# Interface edits in a minibinder against a bacterial YdhG-like protein

The target was a bacterial YdhG-like domain-containing protein. Its site combined strands, loops and one helical residue, offering aromatic side chains alongside several lysines and arginines. The binder was a 74-residue helical miniprotein. All structures and binding effects described here were computed rather than measured.

Target sequence: MLRNANSKSNDVLPGGVDEYIEKCPKDVQVRLTDIRIAIQAAAPGSTETVSYFQMPGYFYEGYDYNGMFAWFSFKKPHVRLHVRPPVLEDNKEDLGGYASTKAIVSFPVDRAIPKILVKKLVKASIKAMKQKNESA

Starting binder sequence: MSIKEMYKMAMAKFKQVRKSNDLDQLEFIKEVFMDFASDQKPDKETRKYIKKFKKNFKKLKKYLEKKEKEKKKQ

Each variant was built on and compared with the template, the best design up to that point.

## 1. Q25E/K61R

Binder Gln25 hydrogen-bonded to target Tyr52 and packed against Tyr65, while binder Lys61 lay near the like-charged target Lys102. When Q25E/K61R was introduced, the predicted complex was weaker. Glu25 kept the hydrogen bond but left Tyr65, and Arg61 made no stable contact. Binder Glu27 also lost its salt bridge to Lys102.

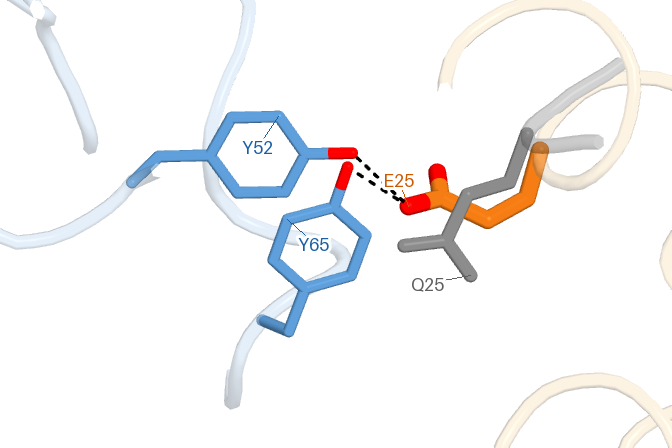
Q25E beside target Tyr52 and Tyr65, with the old side chain in gray, the new in orange and target residues in blue. Each close-up shows one of several predicted models, with close polar atoms joined by dashes; the text goes by what most predictions agree on, which may be fewer bonds.

## 2. Q25A/D35N

Alongside Gln25, this variant changed binder Asp35, which formed salt bridges with target Lys75 and Arg80. Grafting Q25A/D35N onto the template loosened its modelled grip. Ala25 retained only the packing on target Tyr65, and neutral Asn35 merely grazed the basic pair. Either loss of polar bonding could have been responsible.

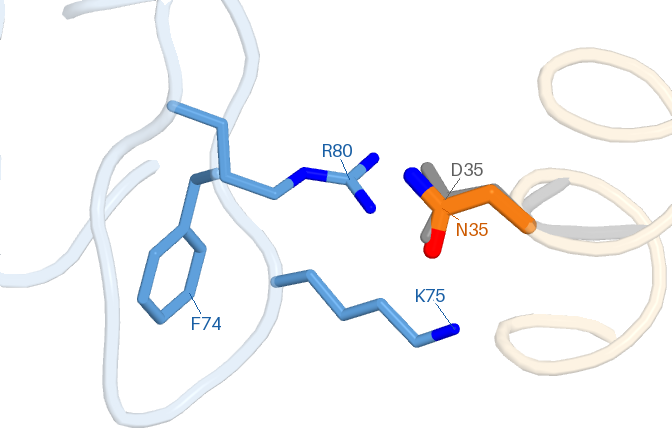
D35N near target Phe74, Lys75 and Arg80, with the old binder superimposed on the new pose.

## 3. D24F/Q25L

Binder Asp24, the neighbor of Gln25, rested on target Pro85 and paired with Lys132. Per the model, D24F/Q25L probably impaired recognition of the target. Both new side chains packed widely, each reaching target Trp71, but binder residues 22 and 24 lost their salt bridges to Lys132. The added packing apparently did not repay the lost polar contacts.

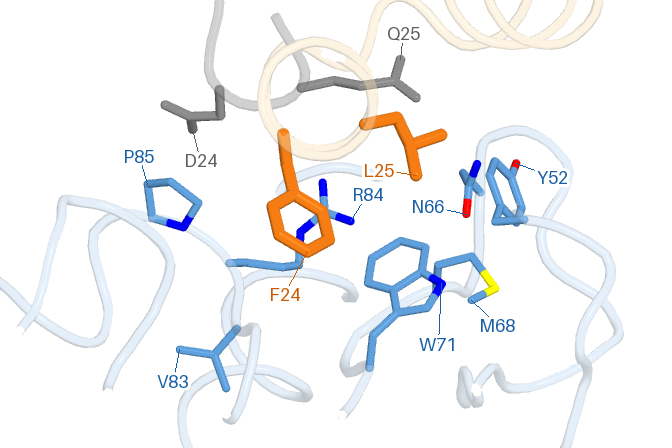
D24F/Q25L among target Tyr52, Asn66, Met68, Trp71, Val83, Arg84 and Pro85.

## 4. D24N

Here binder Asp24, with its contacts to target Pro85 and Lys132, was changed alone. The D24N variant's predicted affinity increased, and it became the template. Asn24 stayed on Pro85 and hydrogen-bonded to its backbone, although the binder's salt bridges to Lys132 disappeared. An amide can donate a hydrogen bond where a carboxylate cannot, which may have helped in this setting.

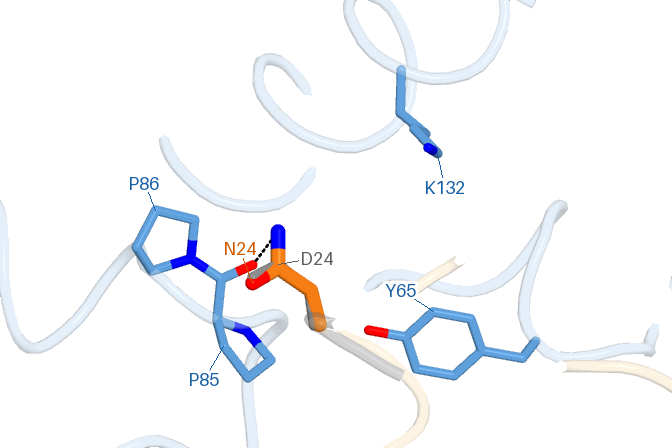
D24N with target Tyr65, Pro85, Pro86 and Lys132.

## 5. D22W/E31G

Binder Asp22 lay against target Lys132, and binder Glu31 hydrogen-bonded to target Thr101 and the backbone of Lys102 and Ala103. With D22W/E31G, the computed complex was far weaker. No reliable pose emerged, so new contacts could not be assigned. Glycine removes the bonding side chain and tends to destabilize helices, but the bulky tryptophan may also have contributed.

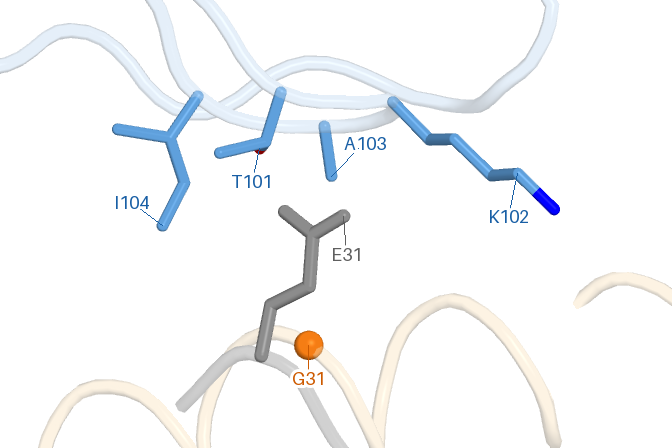
E31G with target Thr101, Lys102, Ala103 and Ile104.

## 6. N21G/D22E

In the binder's loop, Asn21 only brushed target Lys132, while Asp22 packed against it. Adding N21G/D22E greatly loosened the template's predicted grip. Gly21 made no lasting contact, and Glu22 gained a salt bridge to Lys132, while binder Glu27 lost its own to target Lys102. A more flexible or reshaped loop may have shifted the following helix.

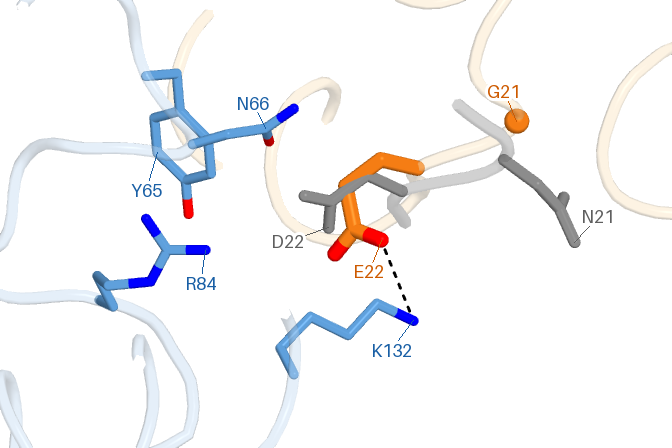
N21G/D22E near target Tyr65, Asn66, Arg84 and Lys132.

## 7. M6L/F28L

Binder Met6 touched target Phe53, and binder Phe28 sat among target Tyr52, Met55, Tyr65, Trp71, His82, Val83, Pro85 and Ala103. The model indicated that M6L/F28L impaired recognition. Leu6 still met Phe53, but Leu28 reached only Tyr52 and Trp71. An underfilled pocket was the likelier cause, although the edits were not separated.

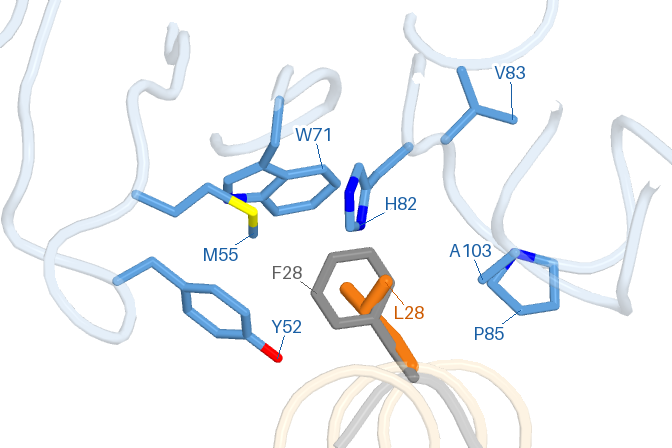
F28L amid target Tyr52, Met55, Trp71, His82, Val83, Pro85 and Ala103.

## 8. Q25M/I29L

In the template, binder Gln25 packed on target Tyr65 and binder Ile29 on target Phe53. The Q25M/I29L variant's predicted affinity increased, and both edits were carried forward. Met25 lay against target Trp71 and Arg84, while Leu29 spanned Tyr52 and Phe53. Binder Ser20 and Asn21 also gained backbone hydrogen bonds to target Lys132. A better nonpolar fit to the aromatic surface was plausible, but neither edit could be credited alone.

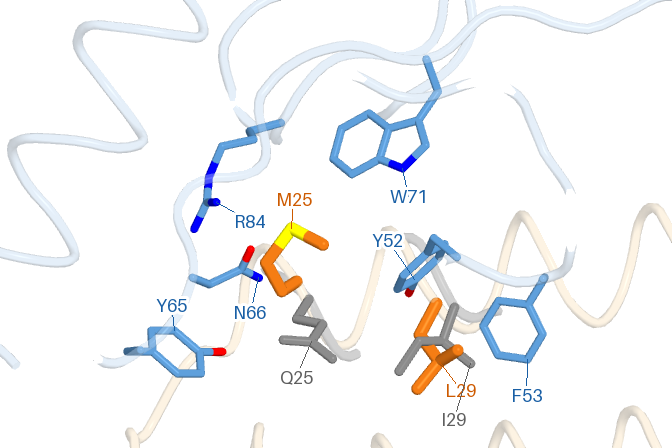
Q25M/I29L with target Tyr52, Phe53, Tyr65, Asn66, Trp71 and Arg84.

## 9. E31D

Binder Glu31 hydrogen-bonded to target Thr101, Lys102 and Ala103, and packed on the latter two. When E31D was introduced, the modelled complex was weaker. Asp31 kept these bonds, but its packing moved from Lys102 to target Ile104. The shorter side chain may have held the same partners with poorer geometry.

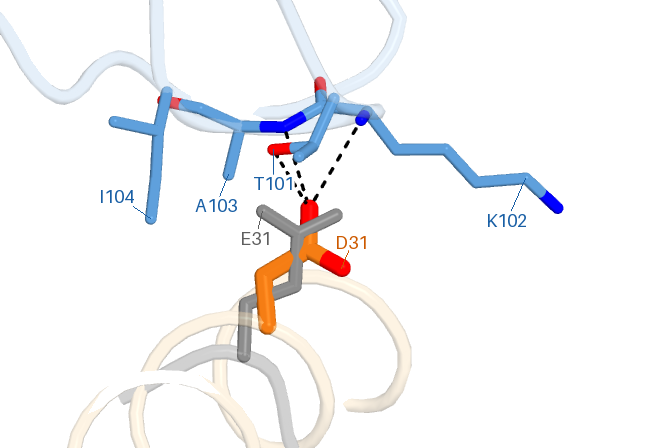
E31D beside target Thr101, Lys102, Ala103 and Ile104.

## 10. M1K/K13L

Binder Met1 covered target Phe53 and Gln54, and binder Lys13 lay along target Tyr52 and Phe53. Grafting on M1K/K13L sharply loosened the predicted grip. Lys1 kept only Gln54, whereas Leu13 added target Tyr65, from which binder Ser20 and Asp22 withdrew. Uncovering Phe53 or disturbing the contacts at Tyr65 could each have been costly.

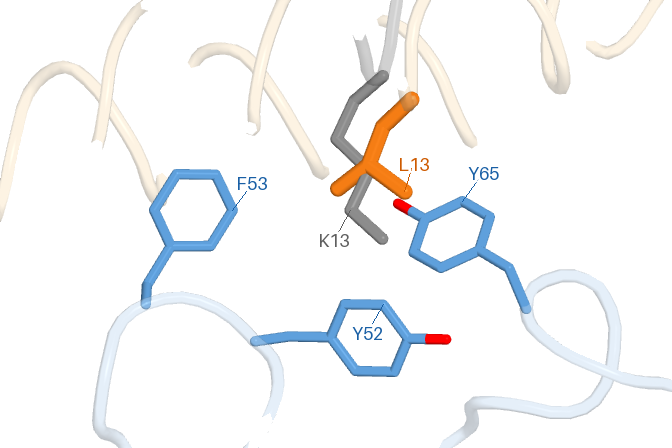
K13L with target Tyr52, Phe53 and Tyr65.

## 11. Q16E

Binder Gln16 made only glancing contact with target Tyr65. Per the model, Q16E probably left recognition intact, and the template was retained. Glu16 was equally peripheral, which presumably left its charge little to act on.

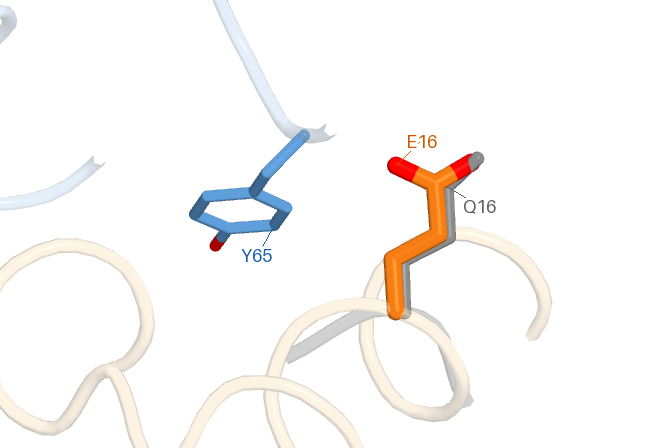
Q16E near target Tyr65.

## 12. E31Q/K61Y

Binder Glu31 bonded to the target's Thr101–Ala103 loop, and binder Lys61 stood near target Lys102. The E31Q/K61Y variant's computed affinity fell steeply. Gln31 kept its bonds to Thr101 and Ala103 but lost the Lys102 backbone, and Tyr61 found no stable partner. A carboxylate may accept this loop's hydrogen bonds better than an amide, though K61Y could have shared the cost.

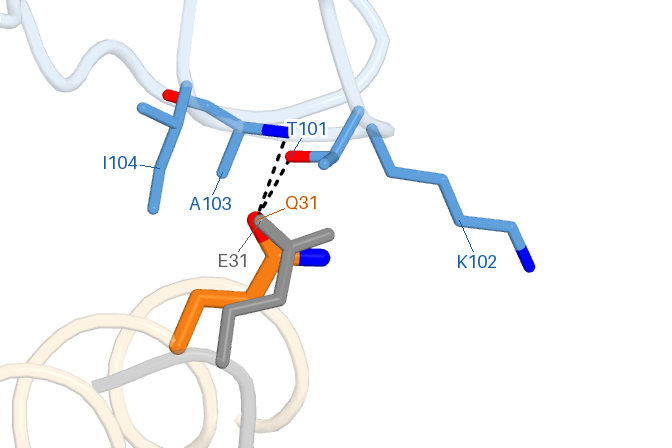
E31Q with target Thr101, Lys102, Ala103 and Ile104.

## 13. N24L/V32F

Binder Asn24 bonded to the backbone of target Pro85, and binder Val32 touched target Phe53. With N24L/V32F in place, the predicted complex was much weaker. Leu24 traded the hydrogen bond for packing that extended to target Trp71, Val83 and Arg84, and Phe32 added target Met55. Binder Glu27 and Glu31 lost some packing, suggesting that the extra bulk displaced their helix.

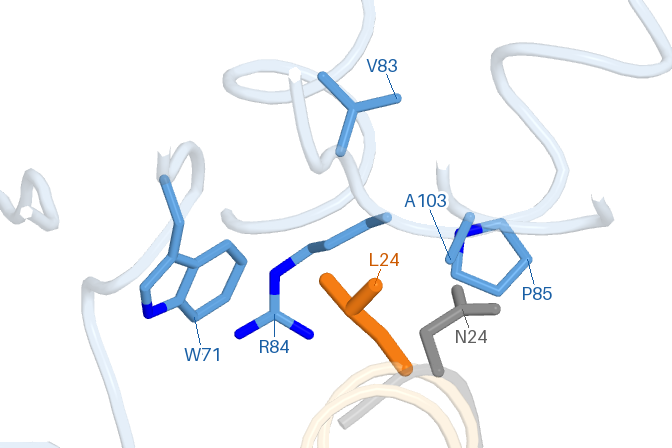
N24L among target Trp71, Val83, Arg84, Pro85 and Ala103, with the old binder superimposed on the new pose.

## 14. N24D

This edit restored the starting residue in place of binder Asn24, which packed on and bonded to target Pro85. It left the modelled grip essentially unchanged, and the template kept Asn24. Asp24 retained the packing without the hydrogen bond. The advantage seen in variant 4 therefore seemed to depend on context, perhaps fading once Met25 and Leu29 were present.

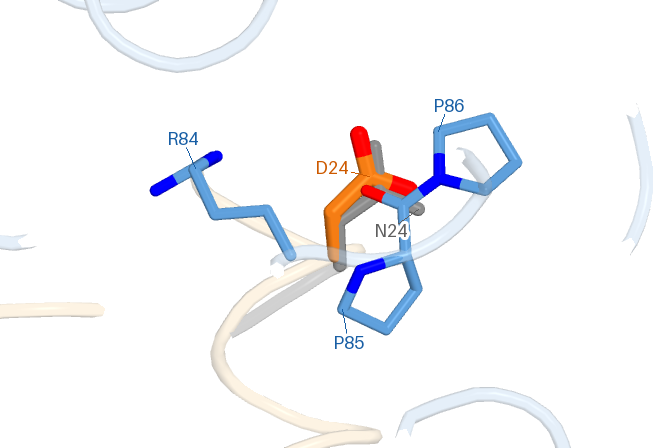
N24D beside target Arg84, Pro85 and Pro86.

## 15. D39Y

Binder Asp39 formed a salt bridge with target Lys75. According to the model, D39Y impaired recognition. Tyr39 packed on Lys75 and hydrogen-bonded to the backbone of target Phe74 and Lys75, but these contacts apparently did not replace the charge pair.

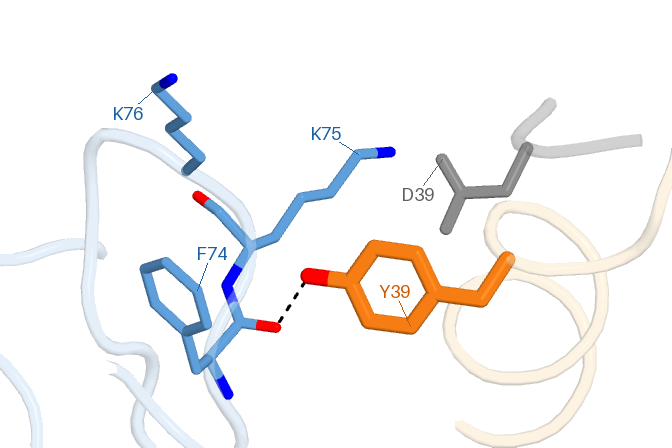
D39Y with target Phe74, Lys75 and Lys76.

## 16. D22K

In the current template, binder Asp22 hydrogen-bonded to target Tyr65, paired with Arg84 and packed against Tyr65 and Lys132. The D22K variant's predicted affinity decreased greatly. Lys22 kept only the packing on Lys132, and binder Ser20 lost its contacts with Tyr65 and Lys132. A positive charge near two basic target residues probably pushed the loop out of position.

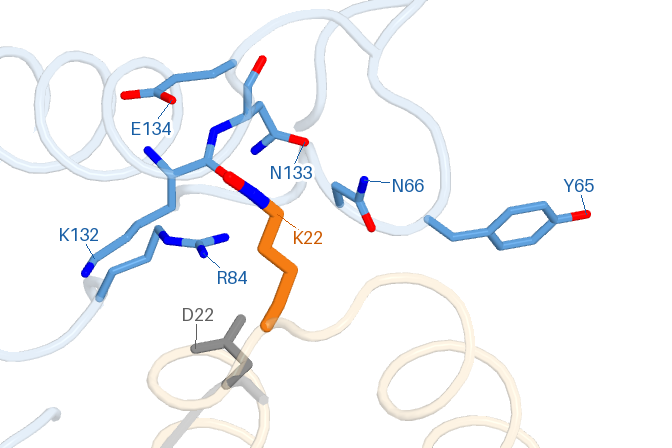
D22K near target Tyr65, Asn66, Arg84, Lys132, Asn133 and Glu134.

## 17. E31F

Binder Glu31, hydrogen-bonded to the target's Thr101–Ala103 loop, was here exchanged for an aromatic residue. When E31F was introduced, the computed complex was far weaker. Phe31 made no persistent contact, and binder Glu27 lost hold of target Lys102. The ring could accept none of the loop's hydrogen bonds, which likely explained the drop.

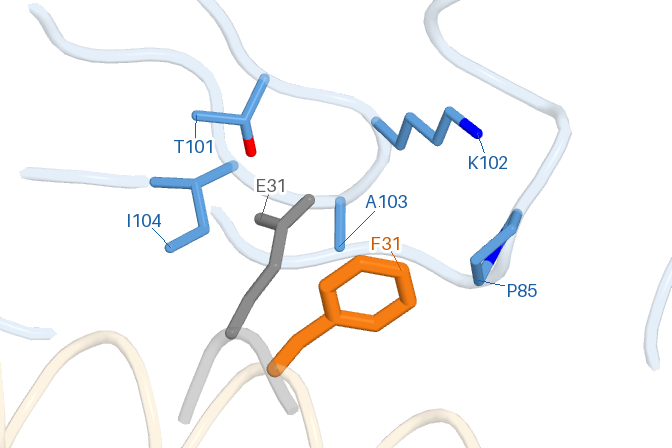
E31F with target Pro85, Thr101, Lys102, Ala103 and Ile104.

## 18. K61F

Binder Lys61 lay close to target Lys102, a potentially repulsive pairing. Grafting K61F onto the template loosened its predicted grip. Phe61 made no stable target contact, and the interface offered no explanation for the loss.

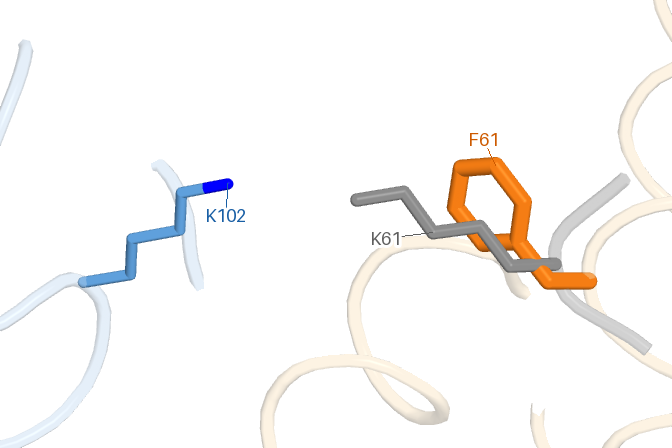
K61F near target Lys102.

## Final design and preferences of the site

The best design was variant 8, which carried D24N/Q25M/I29L. It was predicted to bind better than the starting design, with a confidently modelled interface.

Final binder sequence: MSIKEMYKMAMAKFKQVRKSNDLNMLEFLKEVFMDFASDQKPDKETRKYIKKFKKNFKKLKKYLEKKEKEKKKQ

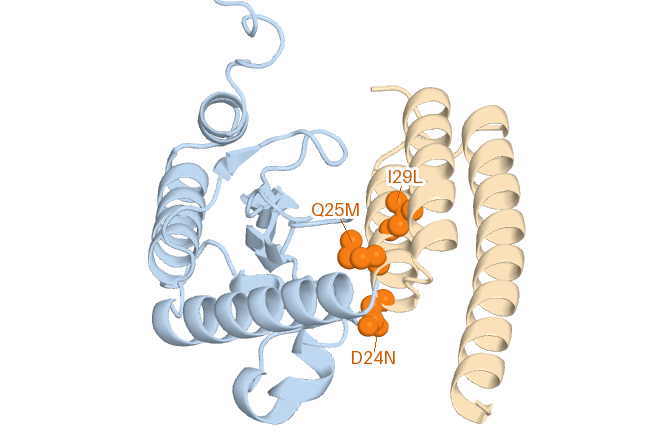
The final complex, with the target in pale blue, the binder in pale orange and the side chains that differ from the start as orange spheres.

The predictions favored a closely fitted nonpolar center. Binder Phe28 filled the space among target Tyr52, Trp71, His82, Pro85 and Ala103, supported by the Met25 and Leu29 pair. Binder Met1, Met6, Met9, Ala10, Lys13 and Val32 surrounded target Phe53.

Around this center, they favored acidic binder residues: Asp22 for target Arg84 and Tyr65, Glu27 for Lys102, Asp35 for Lys75 and Arg80, and Asp39 for Lys75. Binder position 31 did best with glutamate, whose length and charge appeared to suit the target's Thr101–Ala103 loop. Position 24 did best with a small polar residue, either asparagine or aspartate in the final context.

The predictions argued against a positive charge at binder position 22 and against aromatic replacements at 31, 39 or 61. Variants with large nonpolar residues at 24 or a smaller one at 28 also fared worse, though always alongside a second edit. Extra packing did not generally make up for lost polar partners.